The target was a virulence factor domain-containing protein from Pseudomonadota.

Target sequence: MAALTIVSWRGIPAQVIVKQGRKSAKVLLSPRFQHAIDRAAMRAGKGGSEAYMADWQRGAPRECGDDLQAEAEAEAARIEARFDDEALKRLVRQKGLACPA

Starting nanobody (both chains numbered sequentially): QVQLQESGGGLVQPGGSLRLSCAASGFTFRLELMYWVRQAPEKGLEWVSTIGWYGETKYYKDSVKGRFTVSRDNAKNTLYLQMNSLKPEDAAQYYCAKTDFDDESSGFTASAIGYRGQGTQVTVSS

Predicted starting complex, target first:
């Protein structure tokens, strides 16, 4: 069985990882997510200190199928659809802090 | 196996410049956040800079901002640190580093980063 984890900076997703034993597949979200993280970190006053790094987090793993790359790509596509530009702007204004969607 | 090999250190006078390189292998470089950390004698590891996956977002410790520039070349699997206006307090062993996001034992702060190279020495004569 494989496990899927979403890596985020605070509430802003960045990467999907699917792992099974020693195998893994990783899919980055599009650059607009990294840009949103940068803006949120600057608003939070964390751009000049190690505190930025401490806010990276791994989401709770969930069980998924055995095609690691396909599972990672499918989840990335769902995240891309769920987090439109307006959702990312809202997260930036909130300094990346999660707001229940 | 993750391998990180730093180079480009040396002895410079205050105000001088050095360009550090880090050759990466054993992992998919473009998928990883990359870091520069440093350690002076009898001190702990200190974070210096972080660069995002696409090479566009760059973070610096306040004391080096404006003097250091981090960059990456994902086609060559190489991380760089251009260090200008070097000061005696910049003298340290410099390491490139990454955390492994899928390794829960690997942390995200300088002291908890699970992977770094052997380092390259930067000495600033006063």
């Amino acid at each position: 069985m494989a496990a899927l984890t979403i890596v985020s900076w605070r509430g802003i997703p960045a990467q999907v990882i699917v792992k099974q034993g020693r195998k893994s597949a990783k899919v980055l979200l599009s650059p607009r997510f990294q840009h949103a993280i940068d803006r949120a970190a600057m608003r939070a006053g964390k751009g000049g200190s190690e505190a930025y790094m401490a806010d990276w987090q791994r989401g709770a793993p969930r069980e998924c199928g055995d095609d690691l790359q396909a599972e990672a790509e499918a989840e990335a596509a769902r995240i891309e659809a769920r987090f439109d530009d307006e959702a990312l702007k809202r997260l930036v204004r909130q300094k990346g802090l999660a707001c229940p969607a | 196996q993750v391998q990180l090999q730093e180079s480009g250190g040396g002895l410079v006078q205050p105000g001088g410049s050095l360009r550090l390189s880090c050759a990466a292998s054993g992992f998919t470089f473009r998928l990883e956040l990359m870091y520069w950390v440093r350690q002076a004698p009898e001190k702990g590891l200190e974070w210096v800079s972080t660069i995002g996956w696409y090479g566009e977002t760059k973070y610096y410790k306040d004391s080096v901002k404006g003097r250091f520039t981090v960059s990456r070349d994902n086609a060559k699997n190489t991380l760089y640190l251009q260090m200008n206006s070097l000061k005696p307090e910049d003298a340290a062993q410099y390491y490139c580093a990454k955390t492994d996001f899928d390794d829960e034992s690997s942390g995200f702060t300088a002291s908890a980063i699970g992977y770094r190279g052997q380092g390259t020495q930067v000495t600033v004569s006063s």

Every structure and binding effect described here was predicted by computation, not measured.

## Mutant 1

When Tyr35Met was introduced, the prediction was tighter binding. This CDR1 position rested against target Met53 before and after. Nearby, binder Leu33 and Thr50 picked up Met53 while Trp47 lost it, so the flexible methionine may have let its neighbours repack. This mutant became the parent, the best design so far and the base for further changes.

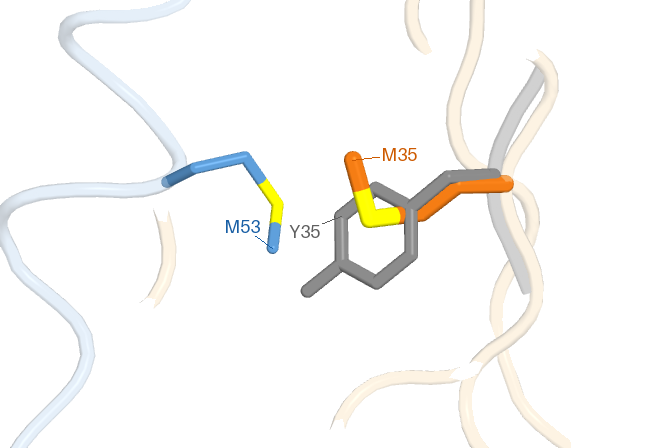
Tyr35Met beside target Met53, with the old side chain gray, the new one orange and the target blue. Dashes in these pictures mark polar contacts in a single prediction; some don't hold up in repeat predictions, and the text doesn't count them.

## Mutant 2

The predicted binding outlook for Tyr54Lys/Phe101Trp/Asp103Glu was negative, and the parent stayed. In CDR2, Tyr54 had covered target Leu28, Ser30, Pro31 and Gln34 and hydrogen-bonded to the Leu29 backbone, whereas lysine only grazed Pro31 and Gln34. Both CDR3 changes preserved their contacts, making the missing tyrosine ring the likeliest cause.

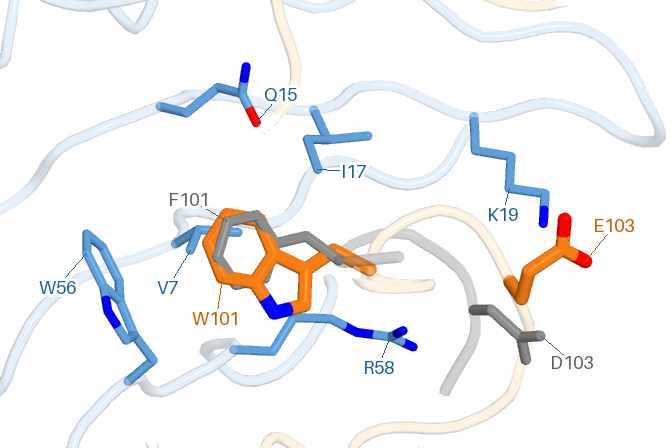
Phe101Trp and Asp103Glu near target Val7, Trp56 and Arg58.

## Mutant 3

With Leu31Trp/Tyr54Ile/Asp102Trp, the modelled interaction was severely undermined. No reliable structure emerged, so the new contacts were unknown. The changes removed both Tyr54's hydrogen-bonding ring and Asp102's salt bridge to target Lys26 while adding two bulky tryptophans, and any of these could have mattered.

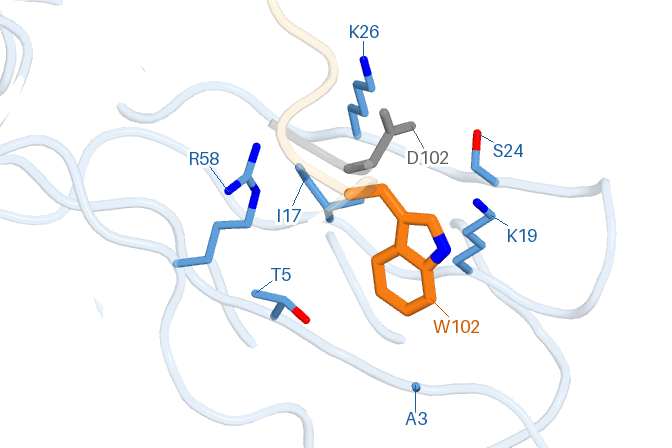
Asp102Trp with target Ile17, Lys19 and Lys26.

## Mutant 4

Predicted binding with Leu31Tyr/Tyr54Arg/Tyr59Asn worsened. Binder Tyr31 kept leucine's contacts, and Arg54 kept the bond to target Leu29 but no longer covered Ser30 or Gln34. In the same CDR2 loop, Asn59 still met target Tyr52 but lost Asp38. Thinner CDR2 contact was a plausible explanation.

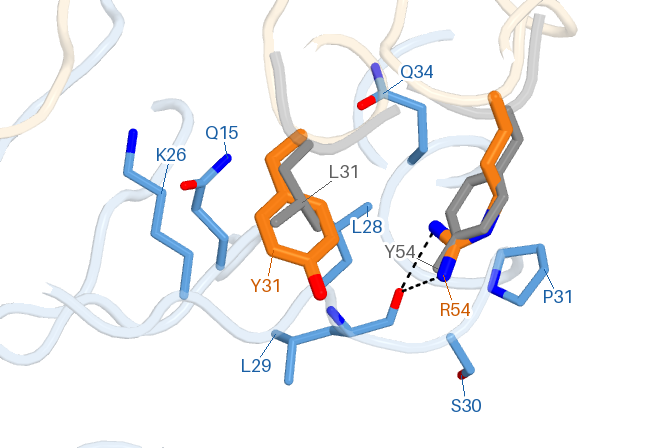
Tyr54Arg and Leu31Tyr near target Lys26, Leu28, Leu29 and Pro31.

## Mutant 5

With the parent as the baseline, Thr50Phe/Asp102Glu/Asp103Asn raised predicted affinity, and all three changes were carried forward. In CDR2, Phe50 offered target Tyr52 and Met53 a larger hydrophobic surface than threonine had. In CDR3, the longer Glu102 kept the salt bridge to target Lys26, lay against that lysine and hydrogen-bonded to Ser24, giving up Ile17 and Lys19. Binder Asn103 bonded to target Lys19 instead of Arg58. Either site could have supplied the gain.

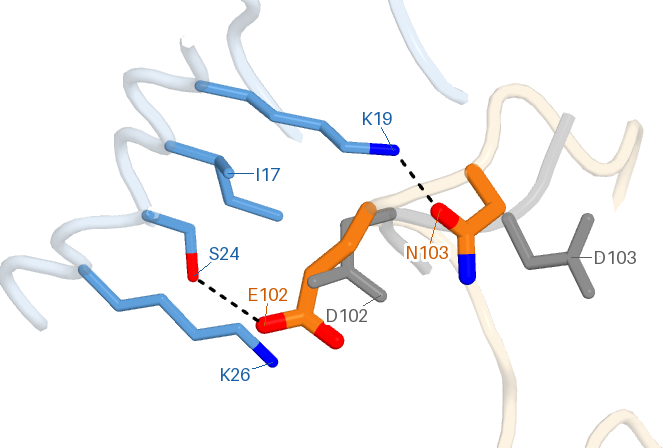
Asp102Glu and Asp103Asn with target Ile17, Lys19, Ser24 and Lys26.

## Mutant 6

Introducing Leu31Tyr alone gave looser predicted binding than the new parent. Either residue at this CDR1 position sat against target Lys26 and Leu28, with a backbone hydrogen bond to Gln15. The contacts did not explain the drop, though the ring may have fitted less comfortably.

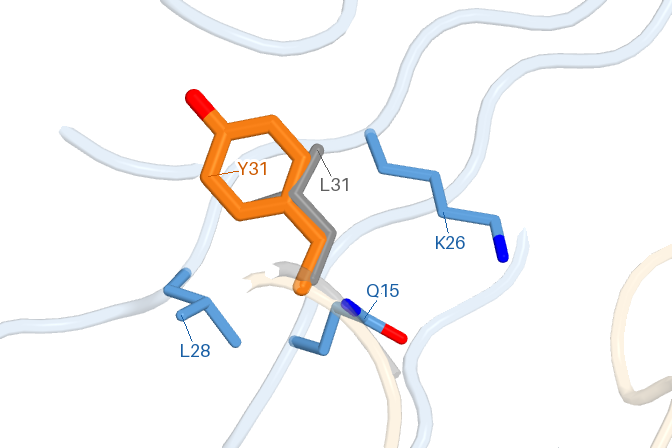
Leu31Tyr beside target Gln15, Lys26 and Leu28.

## Mutant 7

For Trp53Phe/Glu102Asp/Phe108Val, the computed binding outlook was unfavorable. Trp53 in CDR2 had spanned target Ala14, Gln15, Leu28 and Trp56, but the smaller phenylalanine reached only Gln15 and Leu28. Binder Asp102 lost target Ser24 and Lys26 and leaned on Lys19, while binder Val108 retained hydrophobic contact. Reduced reach at 53, 102 or both was probably responsible.

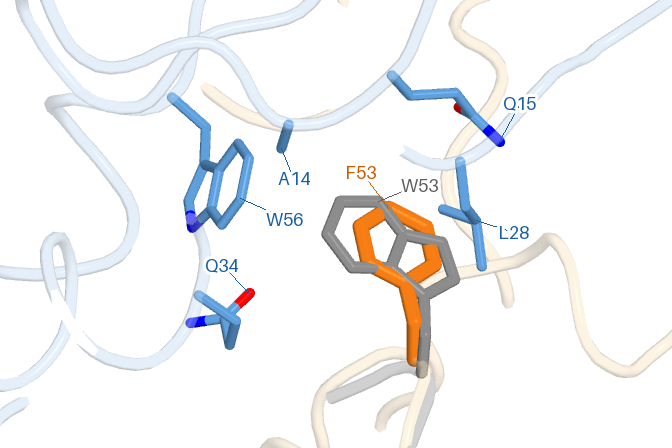
Trp53Phe among target Ala14, Gln15, Leu28 and Trp56.

## Mutant 8

Phe50Thr/Glu104Ala/Gly107Pro undermined the modelled interaction. Restoring Thr50 cost its contact with target Tyr52, and framework Trp47 lost target Met53. The two CDR3 positions had hardly touched the target, which pointed toward position 50, although proline could also have altered the loop's shape.

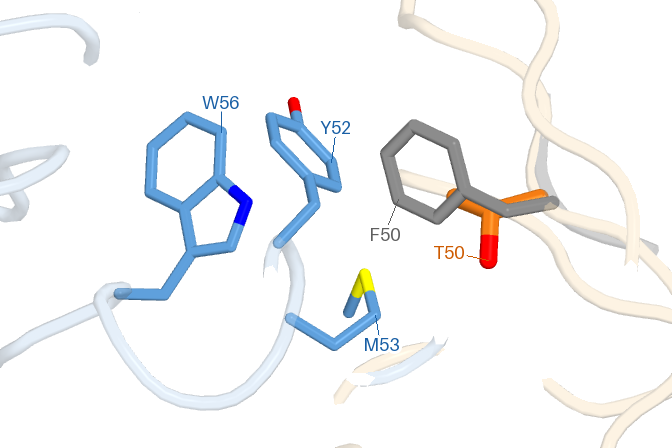
Phe50Thr with target Tyr52, Met53 and Trp56.

## Mutant 9

Binding with Phe50Thr/Ser105Asn/Ala110Val was predicted to worsen. This time Thr50 touched both target Tyr52 and Met53. In CDR3, Asn105 found no stable partner, and Val110 gained packing and a backbone hydrogen bond with target Glu50. Those contacts gave no clear explanation, but a second decline involving Phe50Thr suggested that the aromatic ring was useful.

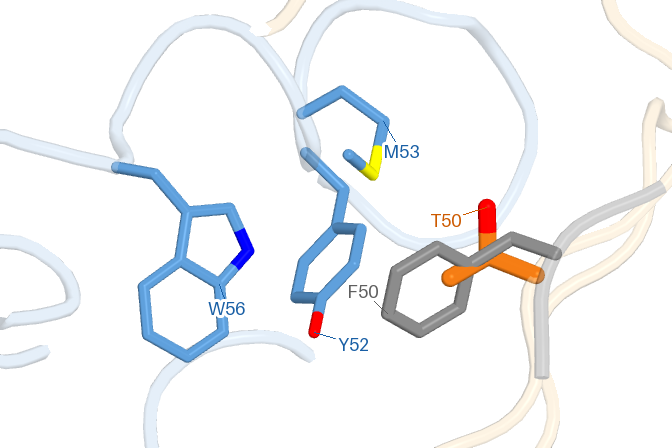
Phe50Thr in this mutant, near target Tyr52, Met53 and Trp56.

## Mutant 10

Relative to the parent, Leu33Met/Met35Tyr/Ser105Asn raised computed affinity, making this the new parent. Where Ser105 had only brushed target Arg58, Asn105 hydrogen-bonded to it, including backbone to backbone. In CDR1, Met33 kept leucine's contact with target Trp56, and the restored Tyr35 had no consistent contact.

The Arg58 bonds were a tempting explanation, but Asn105 had not formed them in mutant 9, so any benefit seemed to depend on the surrounding sequence. The same may have applied to the earlier advantage of Met35.

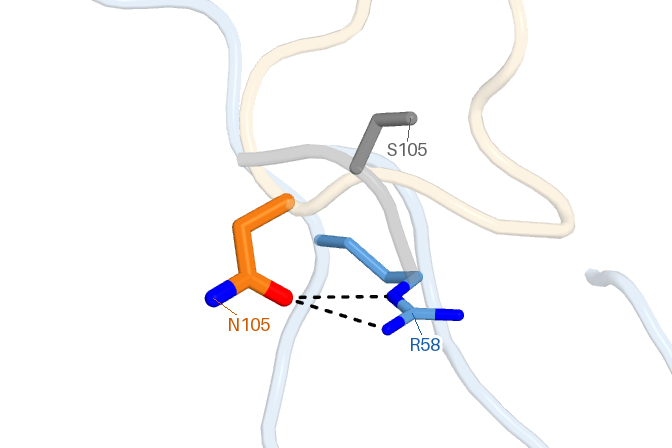
Ser105Asn beside target Arg58.

## Mutant 11

When Arg30Ile/Thr57Asn/Glu102Leu was introduced, predicted binding became much looser. Binder Leu102 still lay against target Ile17, but a hydrocarbon side chain could not replace the Lys26 salt bridge or the Ser24 hydrogen bond. In CDR2, Asn57 stayed with target Gln34 but lost Asp38. Binder position 30 remained peripheral, so the lost polar contacts were the main suspects.

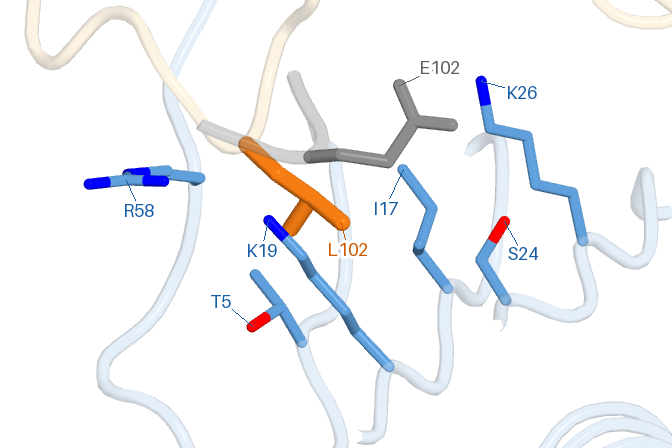
Glu102Leu with target Ile17, Lys19, Ser24 and Lys26.

## Mutant 12

The predicted binding outlook for Glu102Val/Glu104Asp/Phe108Lys was strongly negative. None of the new CDR3 residues held a lasting contact. Glu102's links to target Ile17, Ser24, Lys26 and Arg58 disappeared, as did Phe108's packing against target Met53 and Trp56. Removing an acid from a basic patch while putting a charge on a hydrophobic one probably displaced the loop.

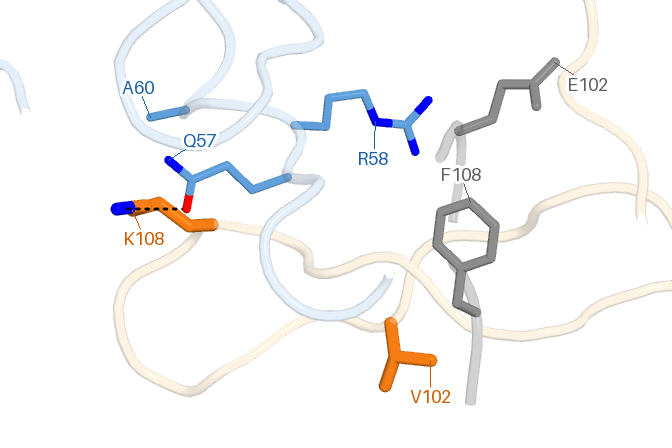
Glu102Val and Phe108Lys near target Gln57, Arg58 and Ala60, with the parent superimposed on the new pose.

## Mutant 13

Owing to Leu31Met/Tyr54Leu/Glu104Trp, the modelled interaction weakened. Binder Met31 lost target Lys26, and binder Leu54 retained only target Pro31, having no hydroxyl to offer the Leu29 backbone. Trp104 in CDR3 stayed marginal despite its size, apparently doing little to compensate.

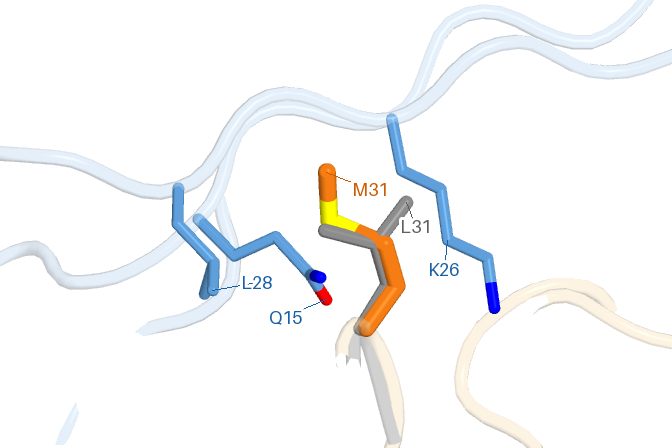
Leu31Met beside target Gln15, Lys26 and Leu28.

## Mutant 14

Expected binding with Arg30Ser/Tyr54Asp/Ser106Ala worsened sharply. Binder Asp54 lost all of tyrosine's contacts, and a short, charged side chain was presumably a poor match for target Leu28 and Pro31. Binder Glu56 also lost its bond to target His35, though Ala106 gained a backbone bond to target Arg58. Binder position 30 still only skimmed the surface, but a cost from removing its charge could not be excluded.

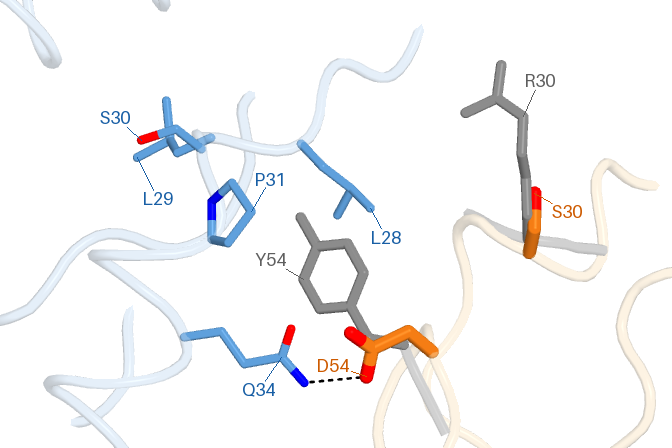
Tyr54Asp and Arg30Ser near target Leu28, Leu29, Pro31 and Gln34.

## Mutant 15

Against the parent, Asn103Asp/Asn105Thr/Phe108Glu greatly lowered predicted affinity. Binder Asp103 lost target Lys19, Thr105 let go of target Arg58, and Glu108 left target Met53 and Trp56. Asp103 and Glu108 formed backbone bonds to Arg58 instead, suggesting a rearranged CDR3 whose new bonds could not make up for the lost ones and the lost packing.

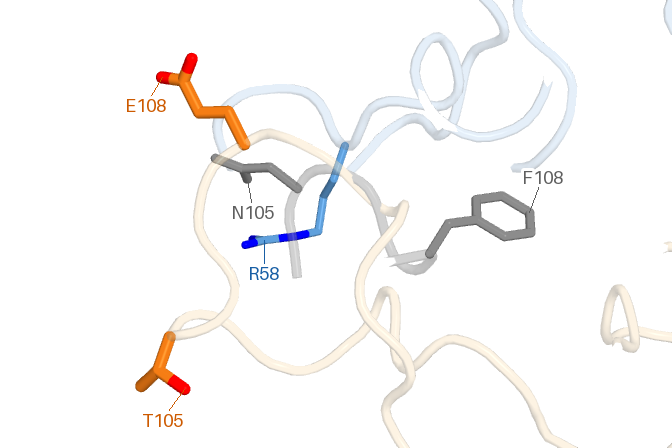
Phe108Glu and Asn105Thr near target Arg58, with the parent superimposed on the new pose.

## Mutant 16

Introducing Trp53Met/Tyr54Val/Tyr59Met gave far looser predicted binding. The binder could not be placed with confidence, leaving only the old contacts to interpret. Its Trp53 and Tyr54 had both covered target Leu28, and its Tyr59 had rested on target Gly47, Ser49 and Tyr52. Stripping these rings together probably removed too much of the CDR2 surface.

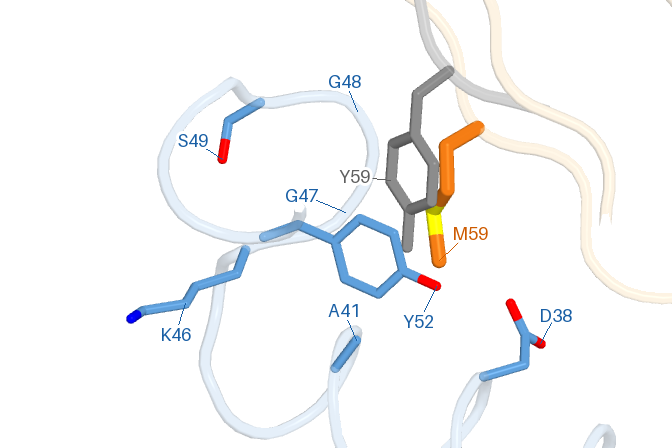
Tyr59Met with target Asp38, Gly47, Ser49 and Tyr52.

## Mutant 17

For Trp53Thr/Tyr54Val/Phe101Tyr, the computed binding outlook was very poor, again without a trustworthy structure. Binder Phe101 had nestled against target Val7, Trp56 and Gln57, where an added hydroxyl might have been unwelcome. The simultaneous loss of both large CDR2 rings, however, made Phe101Tyr impossible to judge separately.

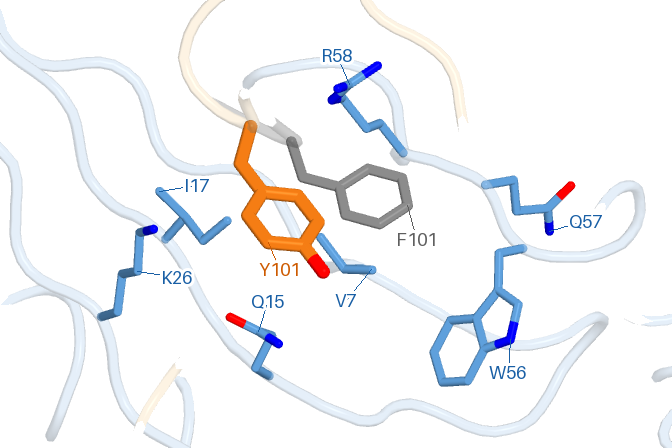
Phe101Tyr with target Val7, Trp56, Gln57 and Arg58.

## What the predictions favored

Mutant 10 was the best design overall, with far better predicted binding than the start. It carried Leu33Met/Thr50Phe/Asp102Glu/Asp103Asn/Ser105Asn, with position 35 back at tyrosine.

Final sequence: QVQLQESGGGLVQPGGSLRLSCAASGFTFRLEMMYWVRQAPEKGLEWVSFIGWYGETKYYKDSVKGRFTVSRDNAKNTLYLQMNSLKPEDAAQYYCAKTDFENENSGFTASAIGYRGQGTQVTVSS

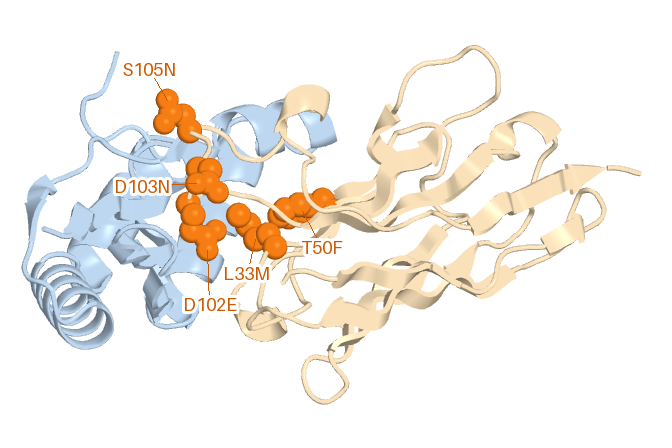
The final complex, with the target pale blue, the binder pale orange and side chains differing from the start as orange spheres.

The predictions favored an aromatic CDR2: Phe50 on target Tyr52 and Met53, Trp53 reaching from target Leu28 to Trp56, and Tyr59 beside target Tyr52. Binder Tyr54 combined packing on target Leu28 and Pro31 with a hydrogen bond to the Leu29 backbone. Every mutant that replaced it fared worse, though always alongside other changes. Binder Glu56 and Thr57 added polar links to the target helix at Gln34, His35 and Asp38.

In CDR3, the favored arrangement put glutamate at 102 for target Lys26 and Ser24, and asparagines at 103 and 105 for target Lys19 and Arg58. Hydrophobic Phe101 and Phe108 joined CDR1's Met33 around target Trp56. At binder position 31, leucine was preferred to tyrosine in a direct comparison.

Most other preferences were inferred from combined changes. On that evidence, the predictions argued against shrinking the CDR2 aromatics, replacing the acid at binder position 102 with a hydrophobic residue, or putting a charge at 54 or 108.